The target was a bacterial VOC domain-containing protein, with the sequence: MKRQDDQPPQATSGWGWRYHHTGIPTRQKRNGERYLPEFKMYVSGFPESPYGIEWMRFEPGSPISELVQTVPHLAFEVDDLDGALEGKQILTAPCSPSSGVTVAMIIDNGCPIELLEFKRSD

The starting binder was a nanobody, numbered sequentially along its chain: EVQLVESGGGLVQPGGSLTLSCAASGSTSSINSYAWYRQAPGKKRELVAGIISSGRTLYADSVKGRFTISRDNAKNSVYLQMNSLRAEDTAVYYCAVVLKGPYPAQHWGQGTLVTVSS

Here is the predicted structure of the unmutated complex.
């Protein structure tokens, strides 16, 4: 018998999206947390993870979407954010969290999906 | 905390024009981008247009060429100029802001109704 998931998903196999990280919400304090005061949240794990696993712990009143606070999200690097967003259910409109990066979030199968576009250099 | 107040909604005939406005107040220094979404009855909320702090814009295919988003940073405001309106543009339109930082955090307005009808 074959597994139902033995074919690769279209995003990575057909659309050229490249896995970047997985964000996992937790209520447990973790060693090495960094606090993001504007977002009332703690992050940890990503710098030490070869698989891009990032843990997120939220304080009451965090402005982050409840979906992101309760459901793990996958993040992908894309070459063309505008094209990648066509036809998708948008959770968070495009923004630029740092120089050279534009991000947006969509929803698929009840899961938040983060899309990152890195600015090309000349 | 950021508060958003939309205005400019109303009844308009097909082919007409309307300008939506949204004013942000509170902790507005944290705003990175503005967006307009819409939700028609029985449909999912969809992004209509977005504008980032750099001035980069994005539009849904269904509104390209007809709608224009703009922002006035001095007034902490975003606008949606809607031209050549069609019946399918009928929806509640929501202003949204995305905050600065490593994670996108989006706040919503309460919405303003646009009805396109003869």
């Amino acid at each position: 018998m074959k597994r139902q998931d033995d074919q690769p998903p279209q995003a990575t196999s057909g659309w050229g999206w490249r896995y970047h990280h997985t964000g996992i919400p937790t209520r447990q304090k973790r060693n090495g947390e960094r606090y993001l005061p504007e977002f009332k949240m703690y992050v940890s794990g990503f710098p030490e993870s070869p698989y891009g696993i990032e843990w997120m712990r939220f304080e009451p009143g965090s402005p982050i979407s409840e979906l992101v606070q309760t459901v793990p999200h996958l993040a992908f690097e894309v070459d063309d954010l505008d094209g990648a967003l066509e036809g998708k259910q948008i959770l968070t409109a495009p923004c630029s969290p740092s120089s050279g990066v534009t991000v947006a979030m969509i929803i698929d199968n009840g899961c938040p999906i983060e899309l990152l576009e890195f600015k090309r250099s000349d | 905390e950021v508060q958003l107040v939309e205005s400019g909604g109303g009844l308009v005939q097909p082919g007409g024009s309307l300008t939506l406005s949204c004013a942000a107040s509170g902790s507005t220094s944290s705003i990175n981008s503005y967006a307009w979404y819409r939700q028609a009855p029985g449909k999912k909320r969809e992004l209509v247009a977005g504008i980032i702090s750099s001035g980069r814009t994005l539009y849904a295919d269904s509104v390209k060429g007809r709608f224009t988003i703009s922002r006035d940073n001095a007034k902490n405001s975003v606008y949606l100029q809607m031209n050549s309106l069609r019946a399918e543009d009928t929806a509640v339109y929501y202003c949204a802001v995305v905050l600065k930082g490593p994670y996108p955090a989006q706040h919503w307005g309460q919405g303003t109704l646009v009805t396109v009808s003869s």

All structures and binding effects described here were predicted by computer rather than measured in a laboratory.

## Mutant 1: V98K and Q106F

Once V98K and Q106F were introduced into CDR3, the nanobody became a far weaker predicted binder. In the starting template, V98 had rested against target T92, A93 and C95, while Q106 had hydrogen-bonded to the backbone of target L91 and A93. The mutant could not be placed reliably. Phenylalanine cannot make those side-chain bonds, but either substitution could have been responsible.

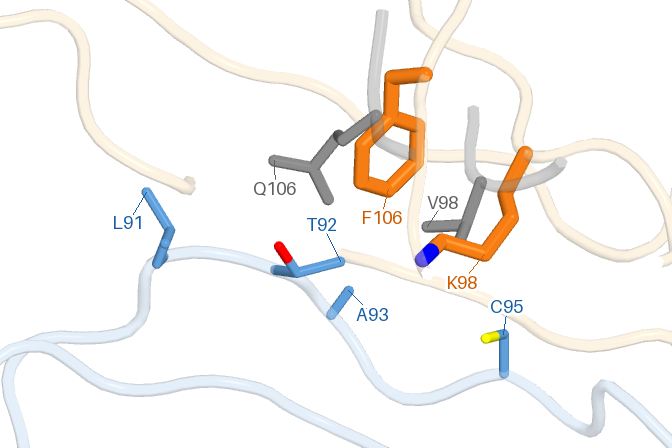
V98K and Q106F beside target L91, T92, A93 and C95, with old side chains gray, new ones orange and target residues blue. Dashes in these pictures mark polar contacts in a single prediction; some don't hold up in repeat predictions, and the text doesn't count them.

## Mutant 2: S54D

What S54D did, basically, was leave predicted binding about as it was. Neither serine nor aspartate at this CDR2 position touched the target consistently. Some packing by binder Y103 and P104 disappeared without evident cost, and the template was unchanged.

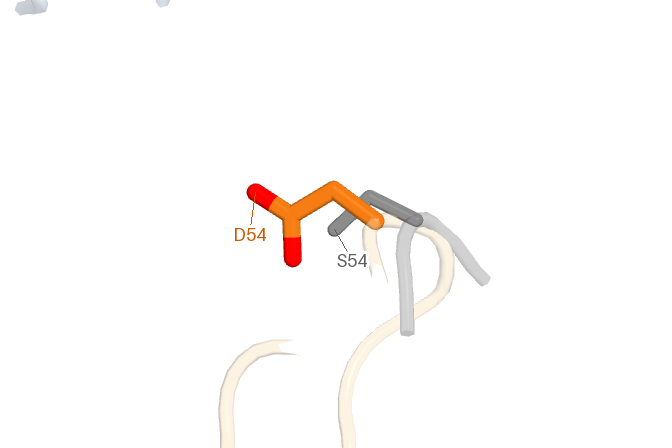
S54D, with no target residue near enough to be drawn.

## Mutant 3: P104Q

Our model suggested that P104Q, in CDR3, enhanced recognition of the target. Proline had touched target T92 and M105; glutamine kept both and also reached target V103, perhaps because it is longer and more flexible. Binder Y103 gained packing against target F39, as did binder D61 against target E86. This mutant became the template.

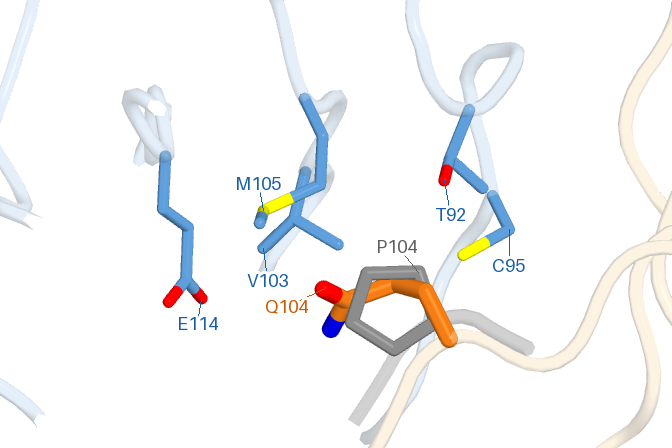
P104Q among target T92, C95, V103, M105 and E114.

## Mutant 4: L58K

With L58K introduced into CDR2, the nanobody was predicted to bind more weakly. Leucine had lain against target D82. Lysine kept that contact, touched target L85 and formed a salt bridge with target E86. These gains did not explain the loss, although stripping water from a charged group may have cost more than the bridge returned.

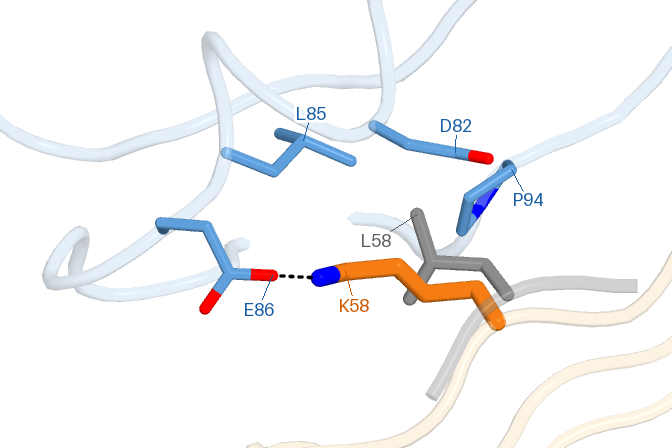
L58K near target D82, L85, E86 and P94.

## Mutant 5: L58N and H107W

What L58N and H107W did together was reduce predicted binding. In CDR2, position 58 exchanged its contact with target D82 for one with P94. In CDR3, tryptophan settled against target P63, which histidine had only grazed. Binder Y103 lost target L36 and F39 while gaining M56. The effects of the substitutions could not be separated.

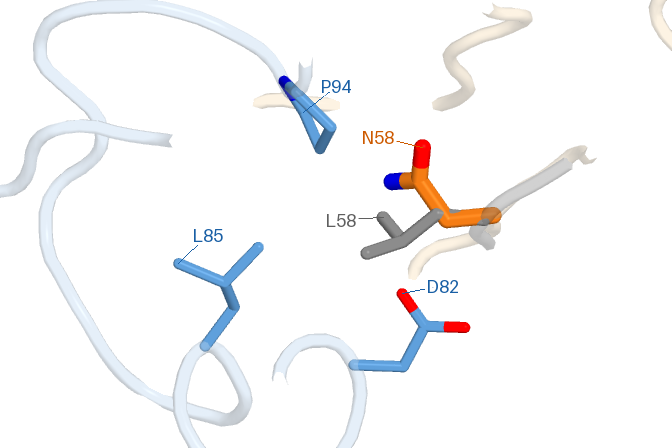
L58N near target D82, L85 and P94.

## Mutant 6: P102S and Q106I

Our model suggested that P102S with Q106I, both in CDR3, severely hindered recognition. P102 had leaned on target F39, and Q106 had bonded to the target backbone at L91 and A93. No dependable complex emerged. As in mutant 1, a hydrophobic residue at 106 removed the bonding amide, a plausible but unisolated cause.

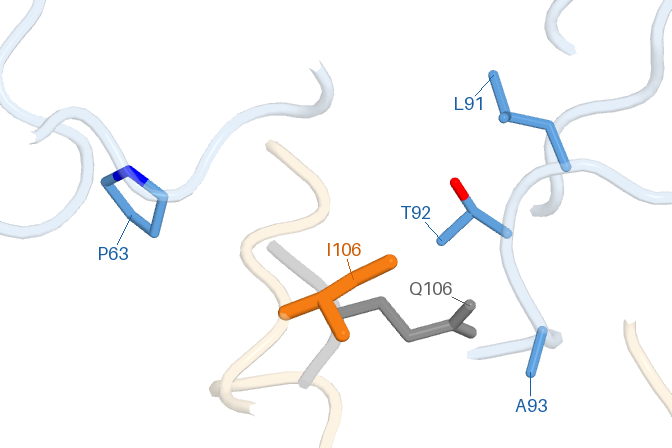
Q106I beside target P63, L91, T92 and A93.

## Mutant 7: P102Y

Once P102Y was introduced, predicted binding became far weaker. Proline had contacted target F39, but the mutant's placement was too uncertain to assign contacts to tyrosine. Proline's compact ring restricts the backbone, so it may have held CDR3 in a suitable shape.

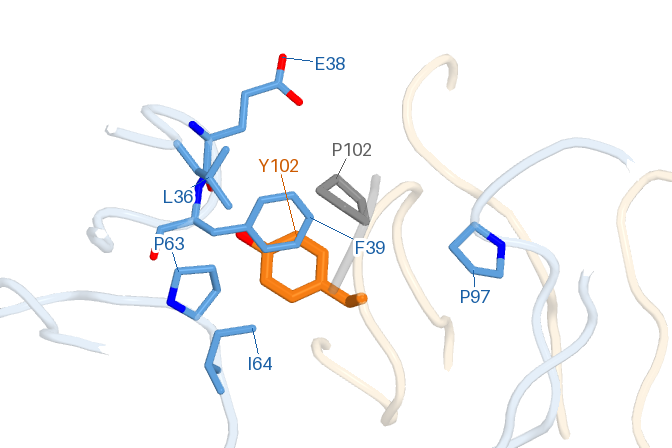
P102Y laid onto the template's pose, near target L36, E38, F39, P63, I64 and P97.

## Mutant 8: V98Y

What V98Y did was sharply reduce predicted binding. Valine had fitted against target T92, A93 and C95, whereas the tyrosine mutant found no convincing position on the target. The aromatic ring was probably too large for this space.

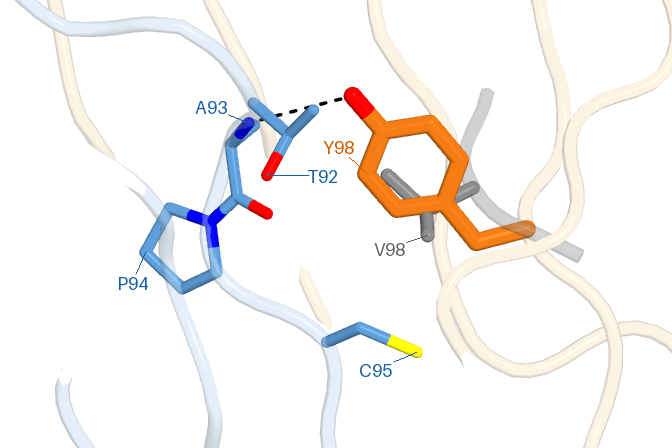
V98Y against target T92, A93, P94 and C95.

## Mutant 9: Q104Y

Our model suggested that Q104Y hindered recognition of the target. Tyrosine retained glutamine's contacts with target T92, V103 and M105, added C95 and P97, and hydrogen-bonded to target E114. However, binder P102 lost target F39. The ring may have displaced the neighbouring loop, but the contacts alone did not account for the result.

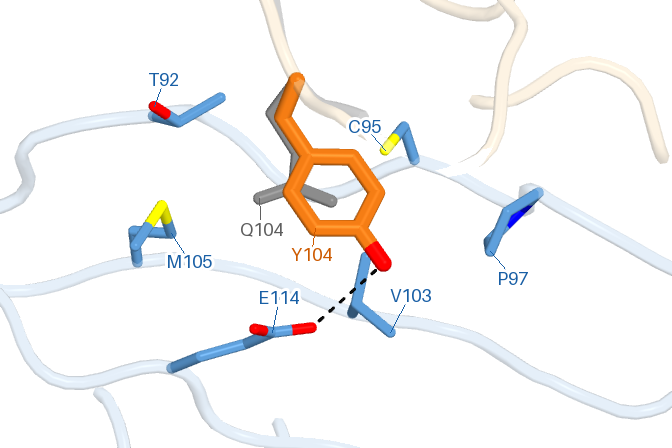
Q104Y among target T92, C95, P97, V103, M105 and E114.

## Mutant 10: V98G

With V98G in place, the nanobody became a much weaker predicted binder. Glycine had no side chain to replace valine's packing against target T92, A93 and C95, and no trustworthy complex was obtained. Together with V98Y, this suggested a closely fitted site that tolerated neither a large ring nor a gap.

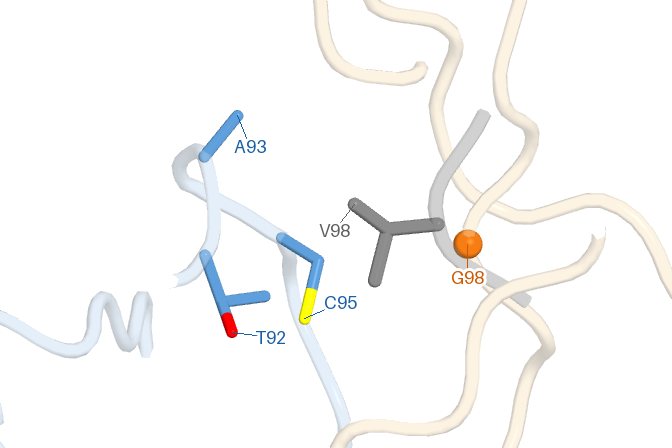
V98G beside target T92, A93 and C95.

## Mutant 11: Y103P

The basic effect of Y103P, in CDR3, was to reduce predicted binding. Tyrosine had spread across target L36, F39, M41 and V43 and hydrogen-bonded to target E54. Proline reached only target M41 and I64, and binder P102 lost target F39. Proline probably lacked both the reach and the polar tip for this largely hydrophobic patch.

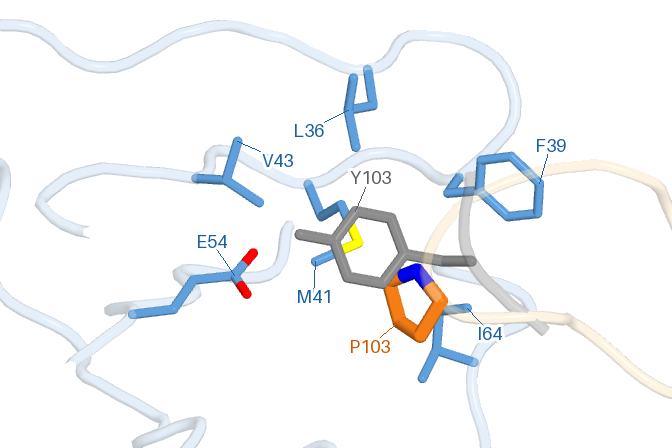
Y103P among target L36, F39, M41, V43, E54 and I64.

## Mutant 12: G101K and P102I

Our model suggested that G101K with P102I impaired recognition. In CDR3, glycine had only brushed target F39 and P97; lysine lay against F39 and formed a salt bridge with target E38. Position 102 moved from target F39 to C95 and V103, while binder Y103 left target L36, F39 and M41 for I64, S65 and M105. The loop had apparently rearranged, and neither substitution could be blamed alone.

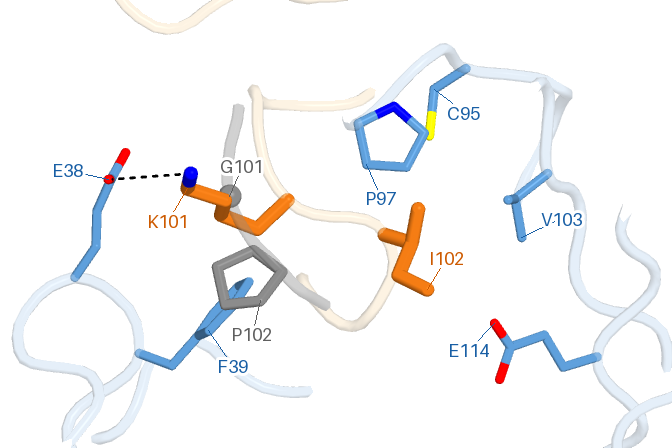
G101K and P102I near target E38, F39, C95, P97, V103 and E114, with the old binder laid onto the new pose.

## Mutant 13: S54D and A105P

Once S54D and A105P were introduced, the nanobody became a tighter predicted binder. Position 54 still made no lasting contact. In CDR3, A105 had touched target F39 and P63, whereas proline met target S65.

The neighbouring residues changed partners too. Binder P102 left target F39 for C95, P97, V103 and M105, and its backbone bonded to target T92. Binder Y103 lay against target I64, V68 and M105, hydrogen-bonding to H73 and E114 and, through its backbone, to S65. Binder Q104 now covered target F39 and P63. In CDR2, I52 and L58 gained packing, although R56 lost its salt bridge with target D82.

Because S54D alone had been neutral earlier, loop stiffening by A105P was the likelier explanation, though it was never tested alone. Both substitutions joined P104Q in the template.

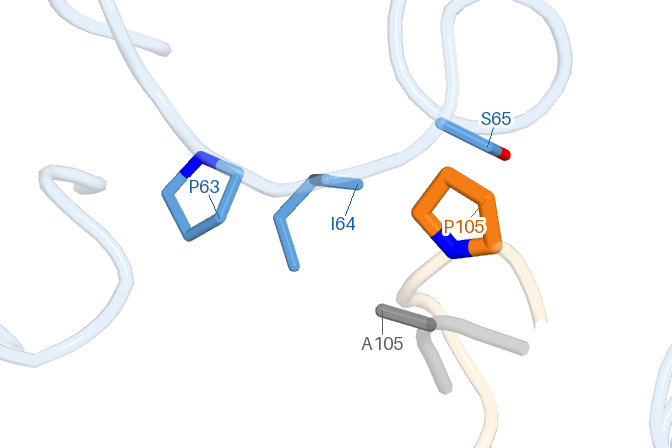
A105P beside target P63, I64 and S65, with the old binder laid onto the new pose.

## Mutant 14: N32S and P102M

What N32S and P102M did was greatly reduce predicted binding. In CDR1, N32 had touched target C95 and bonded to the backbone of S96, while binder P102 had nestled among target C95, P97, V103 and M105. The mutant had no reliable binding orientation. Serine may have been too short, methionine too flexible, or both.

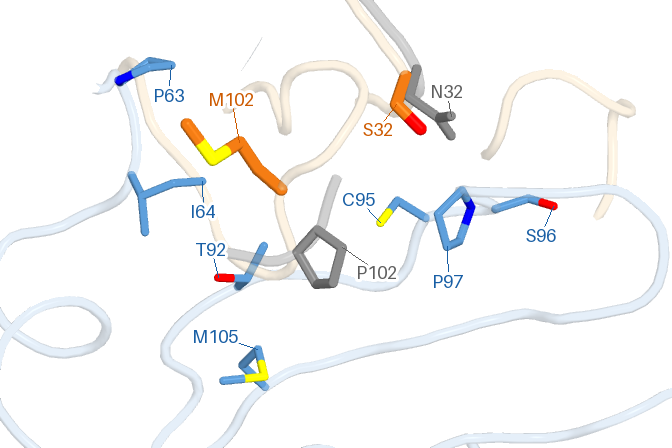
N32S and P102M laid onto the template's pose, near target T92, C95, S96, P97 and M105.

## Mutant 15: N32L and S33Y

Our model suggested that N32L with S33Y strongly hindered recognition. These CDR1 residues had hydrogen-bonded to the target backbone at S96 and P94, respectively, and the new contacts could not be established. Leucine lacks a polar side chain and tyrosine is much larger than serine, so either might have spoiled this close approach.

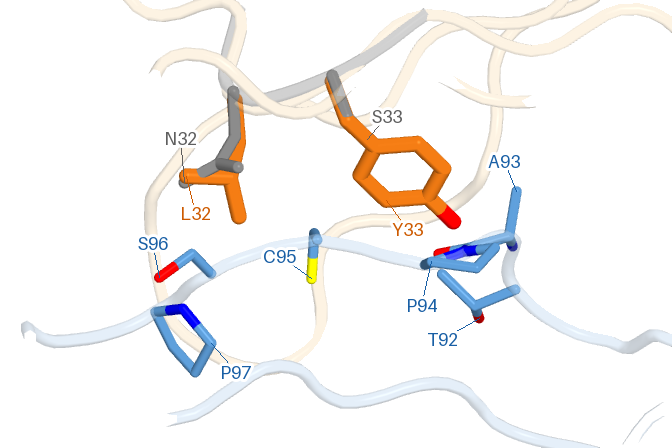
N32L and S33Y laid onto the template's pose, along target T92 through P97.

## Mutant 16: Y103Q and P105I

After Y103Q and P105I were introduced, the nanobody was expected to bind far more weakly. Glutamine kept target I64 and V68 but lost tyrosine's hydrogen bonds to S65, H73 and E114. Position 105 shifted from target S65 to F39, P63 and I64, and binder P102 lost its bond to target T92. Together, the substitutions seemed to undo the template's loop arrangement.

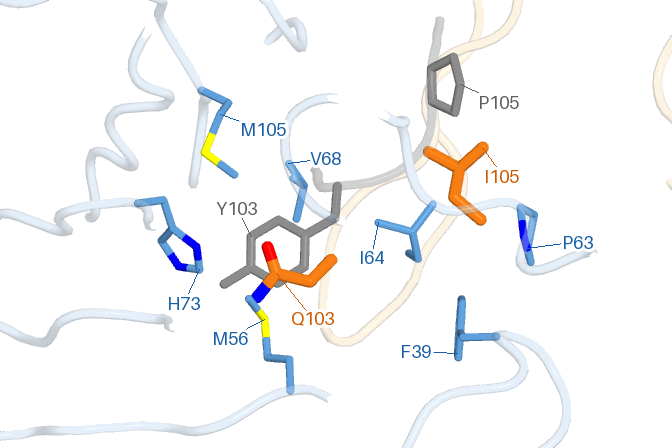
Y103Q and P105I among target F39, M56, P63, I64, V68, H73 and M105.

## Mutant 17: S33G and P102L

What S33G and P102L did, basically, was cut predicted binding steeply. Glycine removed the hydroxyl of S33, which had bonded to the backbone of target P94, and leucine replaced the rigid ring beside target C95 and P97. With no credible complex to inspect, the share of each remained unknown.

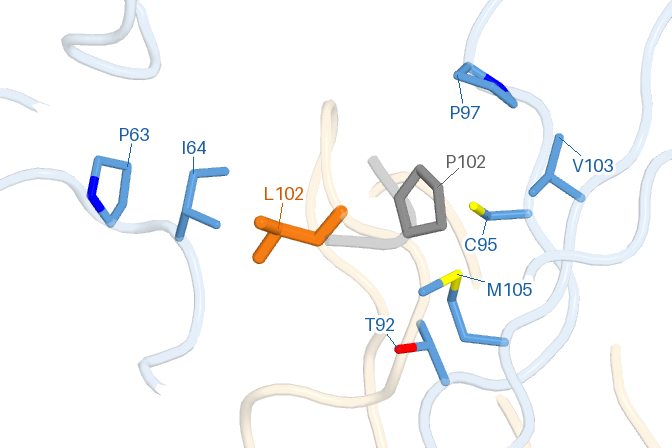
P102L laid onto the template's pose, near target T92, C95, P97, V103 and M105.

## Mutant 18: Y103V and P105N

Our model suggested that Y103V with P105N greatly hindered recognition. Valine only skimmed target M41, I64 and V68, making none of tyrosine's hydrogen bonds. Position 105 again left target S65 for F39, P63 and I64, and binder P102 returned to target L36 and F39. Loss of the aromatic ring, the proline constraint or both could have been responsible.

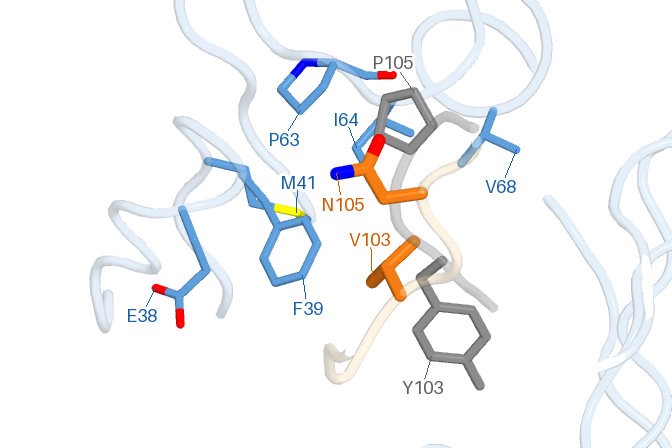
Y103V and P105N near target E38, F39, M41, P63, I64 and V68, with the old binder laid onto the new pose.

## What the predictions favored

The best design was mutant 13, carrying S54D, P104Q and A105P. Its interface was modelled with confidence, and it was predicted to bind far better than the starting nanobody.

Its sequence was: EVQLVESGGGLVQPGGSLTLSCAASGSTSSINSYAWYRQAPGKKRELVAGIISDGRTLYADSVKGRFTISRDNAKNSVYLQMNSLRAEDTAVYYCAVVLKGPYQPQHWGQGTLVTVSS

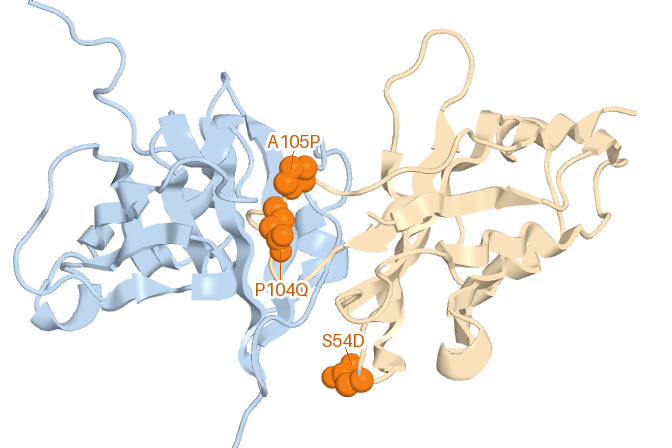
The final complex, with the target pale blue, the binder pale orange and the substituted side chains as orange spheres.

The predictions favored a binder that closely followed the target's loop from L91 to P97. Binder N32, S33, Y37 and Q106 supplied hydrogen bonds to its backbone, suggesting a need for polar groups with the same reach, though none was substituted alone. Position 98 was best served by compact, hydrophobic valine.

Further along CDR3, the favored combination was proline at 102 and 105, tyrosine at 103 for both packing and hydrogen bonding, and glutamine at 104. Every mutant that replaced P102 fared worse. In CDR2, leucine was preferable to lysine at 58, while 54 accepted serine or aspartate.

The predictions argued against a bulky residue or glycine at 98, against giving up these prolines or Y103, and against judging a substitution by added contacts alone, since L58K and Q104Y each gained interactions yet weakened computed binding.